Nanobody edits against a low molecular weight protein arginine phosphatase

This site asks a binder to cover aromatic rings while also accommodating the charges and backbone groups around them. It lies mostly on loops of the target, a low molecular weight protein arginine phosphatase from Oscillospiraceae, and presents a tyrosine and a phenylalanine among acidic side chains. The binder is a 115-residue nanobody, and numbering is sequential along each chain. All structures and binding effects here are computed predictions, not experimental measurements.

Target sequence: MNHILVICSGNICRSPMAEGIIKKIISDFSIPDTMVSSAGLSAYDGEPASEYAIEALEEIGIDIKSHRSRRVMKQDLDEADCIYVMTEQHKNVIIDAVPETENKIVVMEIADPFGQSLAKYRLCCAQMVDYFKKELAVDSL

Starting nanobody: EVQLVESGGGLVQTGDSLRLSCAASGSDFSFAVMAWFRQAPGKQRELVARVNHRGATQYADFAKVRFTISRDTAKQTVYLQMSSLRPEDTAVYYCAVSQDMNQYWGQGTQVTVSS

This is the structural model for those sequences.
């Protein structure tokens, strides 16, 4: 089982969107033996994704209304095979806490849409779709 | 030692306003996400509002119109301005601070709204 973990700060915007997008790619392209989850470095547990994150994904047929935020734990980092983060600062926080994870971490460089317009969430969504299609090697199909 | 001290709760009448304060100490919280949660008797604790280090906010649906979260970074203090209070707002209100895989909670302050 290949475990993909996506991390942002709050686990209500970028990482739930990424989780939903990756799940849809896995389903659409029948990618075997792969699971994905998301968490936040500064998240509070039990919160839904932001309204604009839900709306941006709904527009492309992805439903994340059942998402509930959670704080990232050391066990999540240990169990992941690959960890996607949004910024270099996210990577640095993780490495400072759990240095042995450094080789698992990939920085996506996705700007934070939180507190901004729906248009910014749509751009974030489009960036992630493009990124993960390439990352999961489905873009050439 | 990290400490979160809530204040400003009390007994008020329907339609009144209250301002809650929470002072965080014991670490540098300049980049924290600060939040207010509430818990009514017999209910689950729920988010009221949160504010990040850049001042961007998110509110629960019940709070969007009547409540305003703000912060003073220099004082490491988060505020909740509550207006047009209703009996259903009666709860213990908790301050929370989350930063870099760490999370801290205050002891809570009681808000009671009588009809």
């Amino acid at each position: 089982m290949n475990h993909i973990l996506v991390i942002c700060s709050g686990n209500i915007c970028r990482s739930p969107m990424a989780e939903g997008i990756i799940k849809k790619i896995i389903s659409d392209f029948s990618i075997p033996d792969t699971m994905v989850s998301s968490a936040g470095l500064s998240a509070y547990d039990g919160e839904p994704a932001s309204e604009y994150a839900i709306e941006a994904l709904e527009e492309i047929g992805i439903d994340i209304k059942s998402h509930r935020s959670r704080r990232v734990m050391k066990q999540d980092l240990d169990e992941a095979d690959c960890i996607y983060v949004m910024t270099e600062q996210h990577k640095n926080v993780i490495i400072d806490a759990v240095p042995e994870t450094e080789n698992k971490i990939v920085v996506m460089e996705i700007a934070d849409p939180f507190g901004q317009s729906l248009a910014k969430y749509r751009l974030c969504c489009a960036q992630m779709v493009d990124y993960f299609k390439k990352e999961l090697a489905v873009d050439s199909l | 030692e990290v400490q979160l001290v809530e204040s400003g709760g009390g007994l008020v009448q329907t339609g009144d306003s209250l301002r809650l304060s929470c002072a965080a100490s014991g670490s540098d919280f300049s980049f924290a996400v600060m939040a207010w949660f509430r818990q009514a008797p017999g209910k689950q604790r729920e988010l009221v509002a949160r504010v990040n280090h850049r001042g961007a906010t998110q509110y629960a649906d019940f709070a969007k119109v009547r409540f305003t979260i703000s912060r003073d970074t220099a004082k490491q203090t988060v505020y909740l301005q509550m207006s047009s209070l209703r009996p259903e707002d009666t709860a213990v209100y908790y301050c929370a601070v989350s930063q870099d895989m760490n999370q801290y909670w205050g002891q809570g302050t009681q808000v009671t709204v009588s009809s």

Each variant is made from and compared with the incumbent, the best design so far. Edits always refer to binder residues.

Q103K changes a CDR3 glutamine that hydrogen-bonds to the backbone of target A43 and rests against target Y44 and R71. The binder bearing it is predicted to engage the target less tightly than the starting design does. The lysine cannot be placed reliably, but losing the amide and bringing a positive charge near R71 are plausible costs.

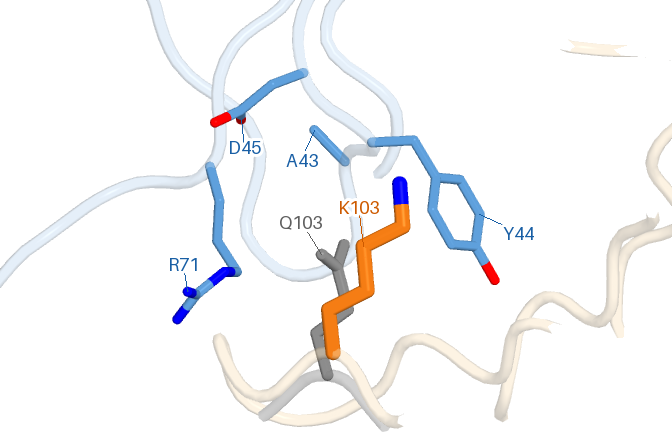
Q103K is laid onto the earlier pose, with the old side chain gray, the new one orange and target A43, Y44, D45 and R71 blue. Here and below, any dashes link polar atoms that lie close in one sampled model; the description keeps to bonds found in a majority of the models.

S98P replaces a CDR3 serine that touches and hydrogen-bonds to both target S42 and Y44. Calculations indicate that the edit disfavors complex formation. No dependable pose emerges. Proline has neither a hydroxyl nor a backbone NH, so it probably cannot sustain the serine's hydrogen bonding.

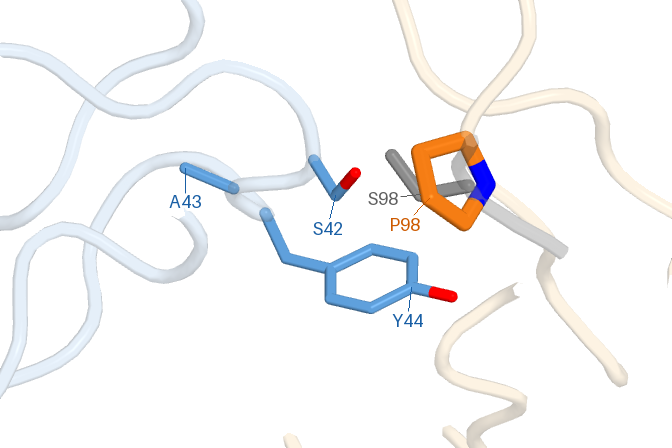
S98P is laid onto the earlier pose beside target S42, A43 and Y44.

Q58R/Q103E alters the CDR2 glutamine lying against target F114 and the CDR3 glutamine beside target A43, Y44 and R71. The variant's predicted grip is looser than before. Its contacts are uncertain, and neither edit can be blamed alone, although glutamate could not donate a hydrogen bond to the A43 backbone.

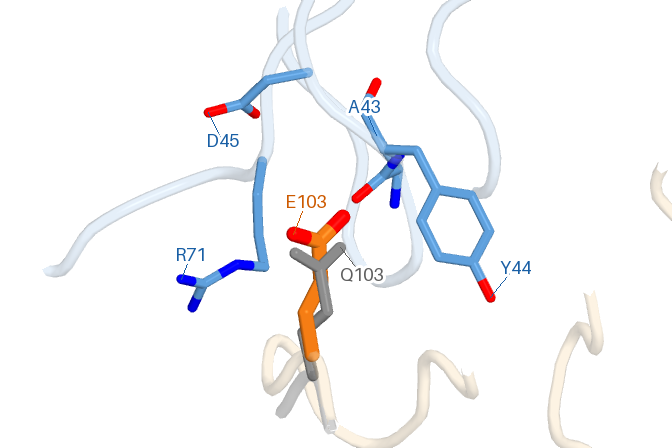
Q103E is overlaid on the earlier pose with target A43, Y44, D45 and R71.

Q99N shortens a CDR3 side chain that only grazes target L41 and S42. In the model, it renders the binder less sticky toward the target. The variant has no trustworthy pose, and the glutamine's faint contacts do not explain the loss.

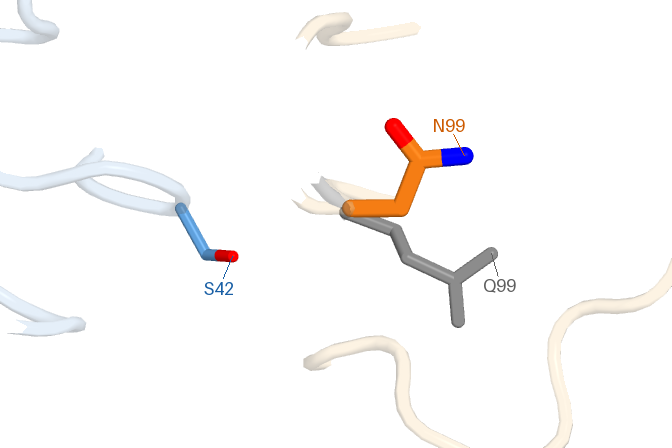
Q99N is overlaid on the earlier pose next to target S42.

N52W puts a large indole in place of a CDR2 asparagine that leans on target F114. In silico, it should lower affinity. Where the tryptophan settles is unclear. Pairing aromatic rings helps only if there is room, and this position may offer too little.

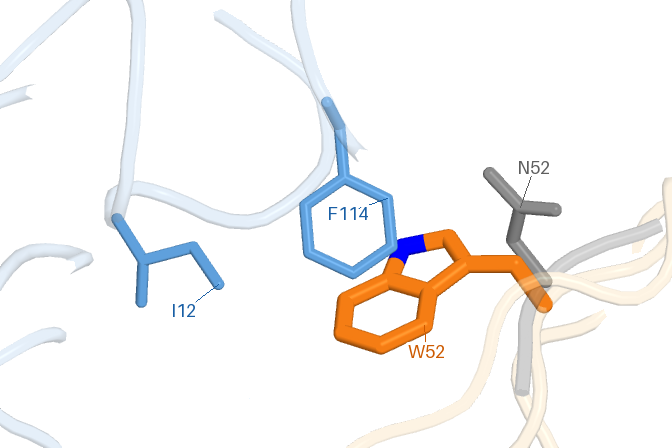
N52W is shown with target I12 and F114.

N52D gives the same asparagine beside target F114 a negative charge with little change in shape. The binder bearing it is predicted to engage the target more tightly than the incumbent does, and the edit is carried forward. The aspartate keeps the F114 contact, while binder R54 gains a hydrogen bond to the F114 backbone. The carboxylate may help orient that arginine, outweighing its own closeness to the like charge of target D112.

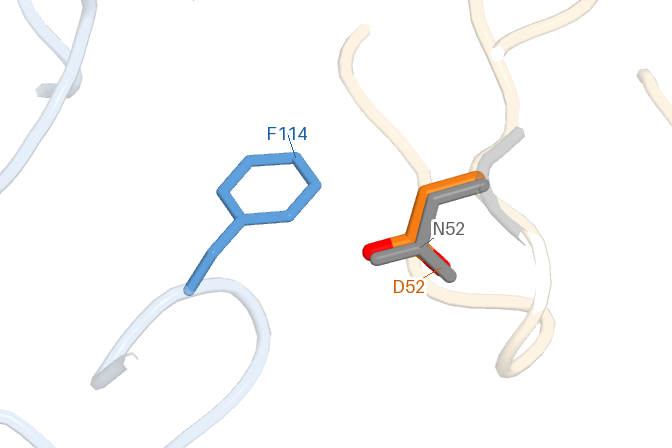
N52D is shown beside target F114.

A96L enlarges a CDR3 alanine that touches target Y44 and hydrogen-bonds to it through the backbone. Calculations indicate that this strongly disfavors complex formation relative to the N52D incumbent. No reliable arrangement is found, and a likely reason is that leucine crowds the space the tyrosine occupies.

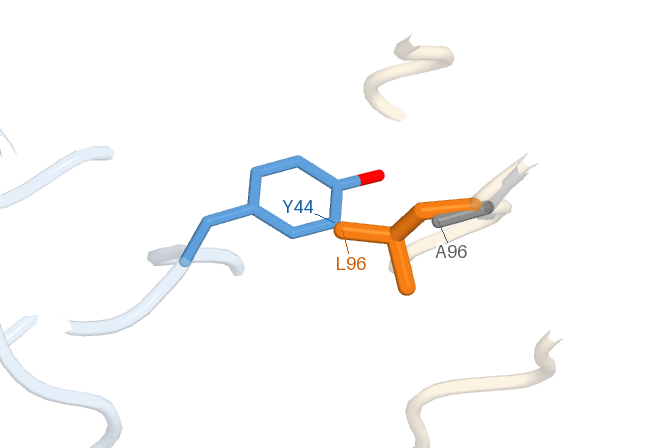
A96L is laid onto the earlier pose beside target Y44.

D52H/A96G changes both the aspartate against target F114 and the alanine against target Y44. The variant's computed grip is far looser than before, and its geometry is unresolved. Histidine adds bulk and removes the negative charge, while glycine gives up a methyl group and frees the backbone. Either or both could be responsible.

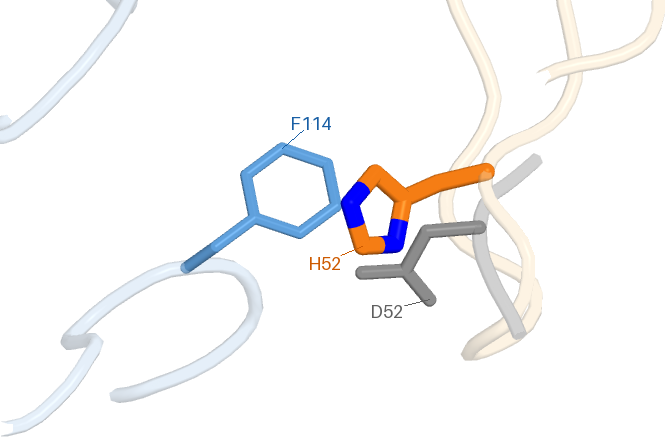
D52H is shown with target F114.

V33I/H53Y extends a CDR1 valine that touches target Y44 and makes a backbone hydrogen bond to it, and replaces a CDR2 histidine with no lasting target contact. In the model, the pair renders the binder much stickier, and both edits join N52D in the incumbent. I33 keeps the Y44 interactions and also reaches target S42, whereas Y53 finds no consistent partner. Binder R50 now meets target F114 and binder Q58 hydrogen-bonds to the backbone of target P48, though binder R54 loses its bond to the F114 backbone. Better filling of the space by S42 is a reasonable explanation, but a contribution from Y53 cannot be excluded.

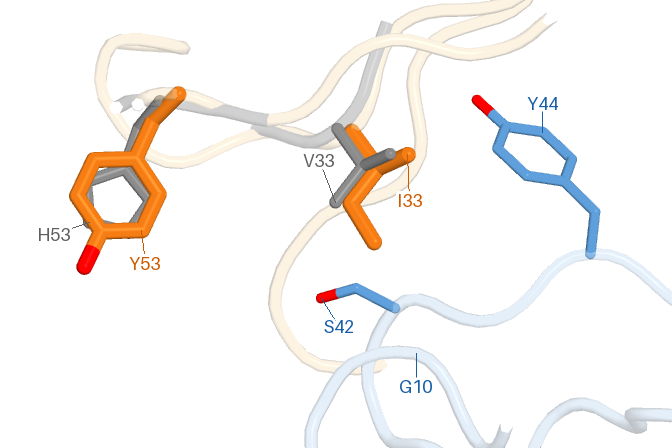
V33I/H53Y is shown with target G10, S42 and Y44.

I33L/D52K swaps the isoleucine on target S42 and Y44 for its isomer and reverses the charge of the aspartate on target F114. In silico, this should lower affinity sharply. The new side chains cannot be located with confidence. Lysine might attract target D112 but could also repel binder R54, and its effect cannot be separated from the change of shape at position 33.

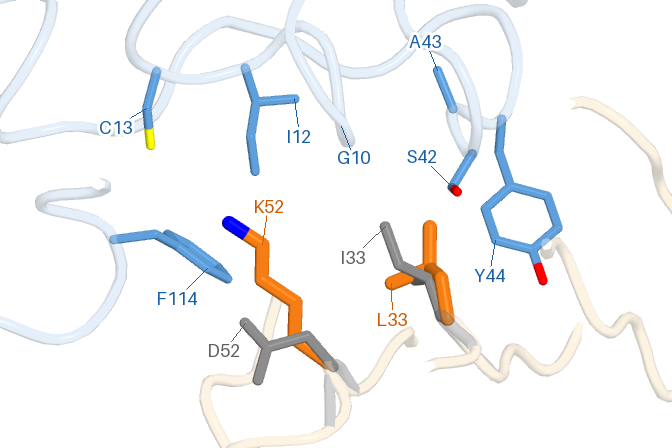
I33L/D52K is laid onto the earlier pose among target G10, I12, C13, S42, A43, Y44 and F114.

D100H replaces a CDR3 aspartate that touches target V93 and hydrogen-bonds through its backbone to target S42. The binder bearing it is expected to engage the target about as tightly as the incumbent does, so D100 stays. Histidine makes the same contacts, which suggests that they depend little on the side chain's charge.

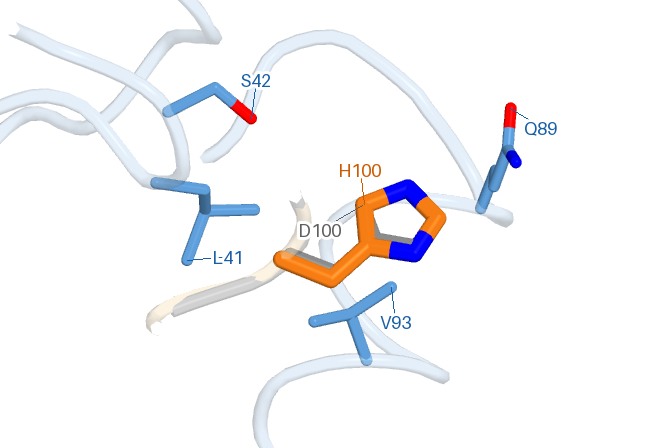
D100H is shown with target L41, S42, Q89 and V93.

I33T/R54Q puts a smaller, polar residue at the contact with target S42 and Y44, and neutralizes the CDR2 arginine that forms a salt bridge with target D112. Calculations indicate that the pair greatly disfavors complex formation. T33 holds Y44 but no longer reaches S42, and Q54 has no persistent contact. Binder R50 also loses its contacts with target I12 and E47, including the E47 salt bridge. Poorer packing and lost charge pairing may both contribute.

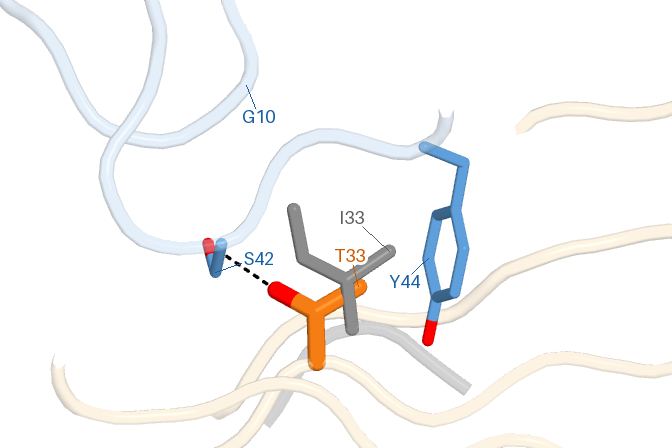
I33T is shown with target G10, S42 and Y44.

S98I places a branched hydrocarbon where the serine hydrogen-bonds to target S42 and Y44. The variant's modelled grip is much looser than before. No clear binding geometry results. Isoleucine presumably brings too much bulk against the target loop, with no hydroxyl to satisfy the S42 backbone.

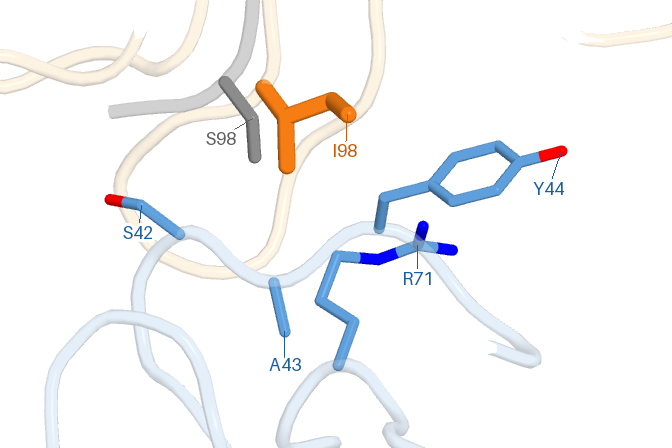
S98I is shown with target S42, A43, Y44 and R71.

I33L, now on its own, moves the branch point of the side chain resting on target S42 and Y44. In the model, it renders the binder far less sticky. Leucine retains the Y44 interactions but loses S42. Binder R50 also leaves target F114, and binder Q58 loses its hydrogen bonds to target E47 and the P48 backbone. Since the isomers are alike in size and hydrophobicity, shape appears decisive: valine, threonine and leucine all lack the S42 contact that isoleucine makes.

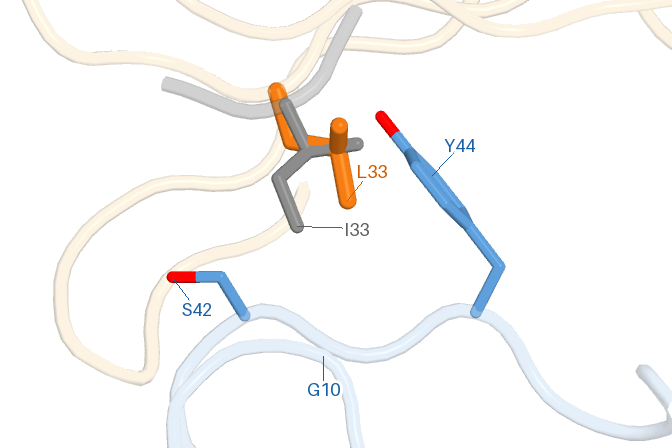
I33L is shown with target G10, S42 and Y44.

S98L replaces the serine at target S42 and Y44 with a hydrocarbon that branches farther from the backbone than isoleucine does. In silico, it should lower affinity greatly. The pose is again uncertain. Proline, isoleucine and leucine are all larger than serine and all lack its hydroxyl, so crowding, lost hydrogen bonding or both could explain their results.

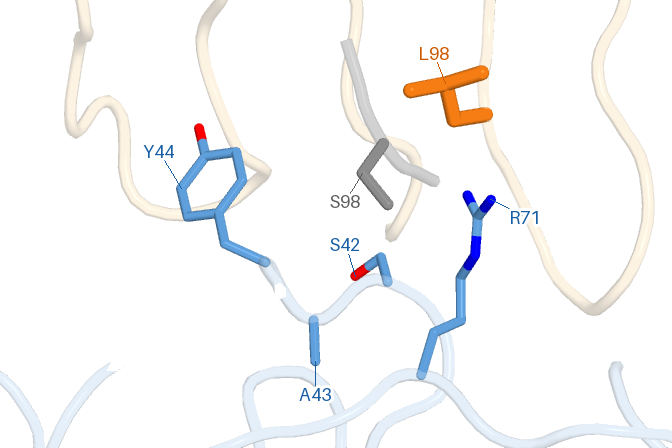
S98L is shown with target S42, A43, Y44 and R71.

T57A trims a CDR2 threonine that only brushes target F114. The binder bearing it is predicted to engage the target more tightly than the incumbent does, and the edit is kept. Alanine's contact with F114 is just as marginal, so the contacts do not account for the gain.

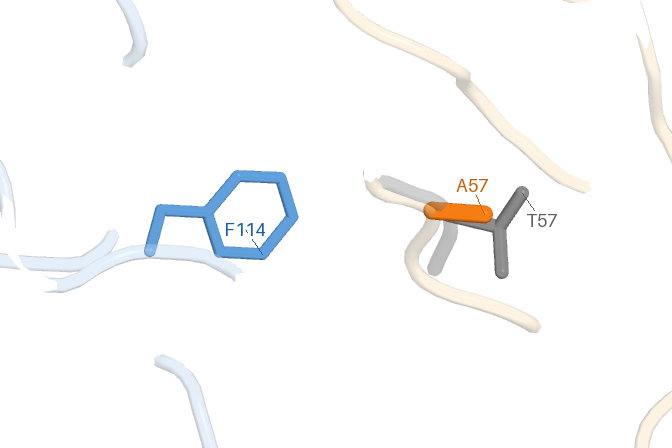
T57A is shown near target F114.

The best design overall is V33I/N52D/H53Y/T57A. It is predicted to bind far better than the starting nanobody, and its interface is modelled with confidence.

Final nanobody: EVQLVESGGGLVQTGDSLRLSCAASGSDFSFAIMAWFRQAPGKQRELVARVDYRGAAQYADFAKVRFTISRDTAKQTVYLQMSSLRPEDTAVYYCAVSQDMNQYWGQGTQVTVSS

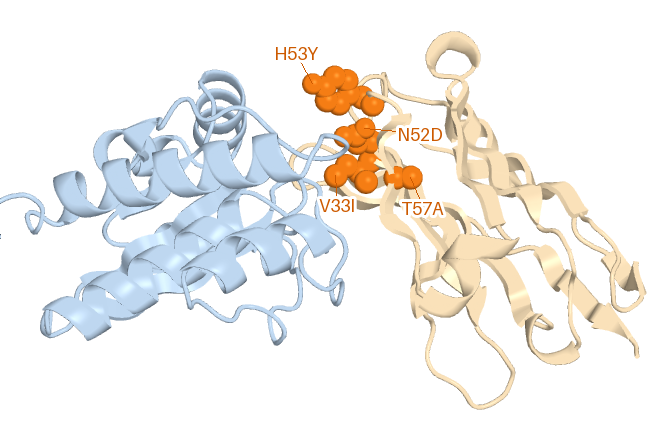
The whole final complex has the target in pale blue and the binder in pale orange, with the V33I/N52D/H53Y/T57A side chains as orange spheres.

The predictions favor a binder that fits closely around target Y44 and hydrogen-bonds along its loop. On the binder, that means isoleucine at 33 to reach target S42 as well, a small alanine at 96, serine at 98 and a neutral glutamine at 103. Binder A35 and F37 also line the tyrosine, and binder M101 lies on target L41 and V72, though these positions are untested.

Around target F114 and the acidic residues, the predictions favor a compact aspartate at binder position 52. It is accompanied by binder R50 and R54, paired with target E47 and D112, and by binder Q58 as a hydrogen-bonding partner, although no single edit isolates those residues. Alanine at 57 and glutamine at 99 are preferred for reasons the contacts leave open, and position 100 accepts aspartate or histidine. The changes to avoid, by these predictions, are bulk at 52 or 96, larger nonpolar residues at 98, leucine at 33, and lysine or possibly any charge at 103.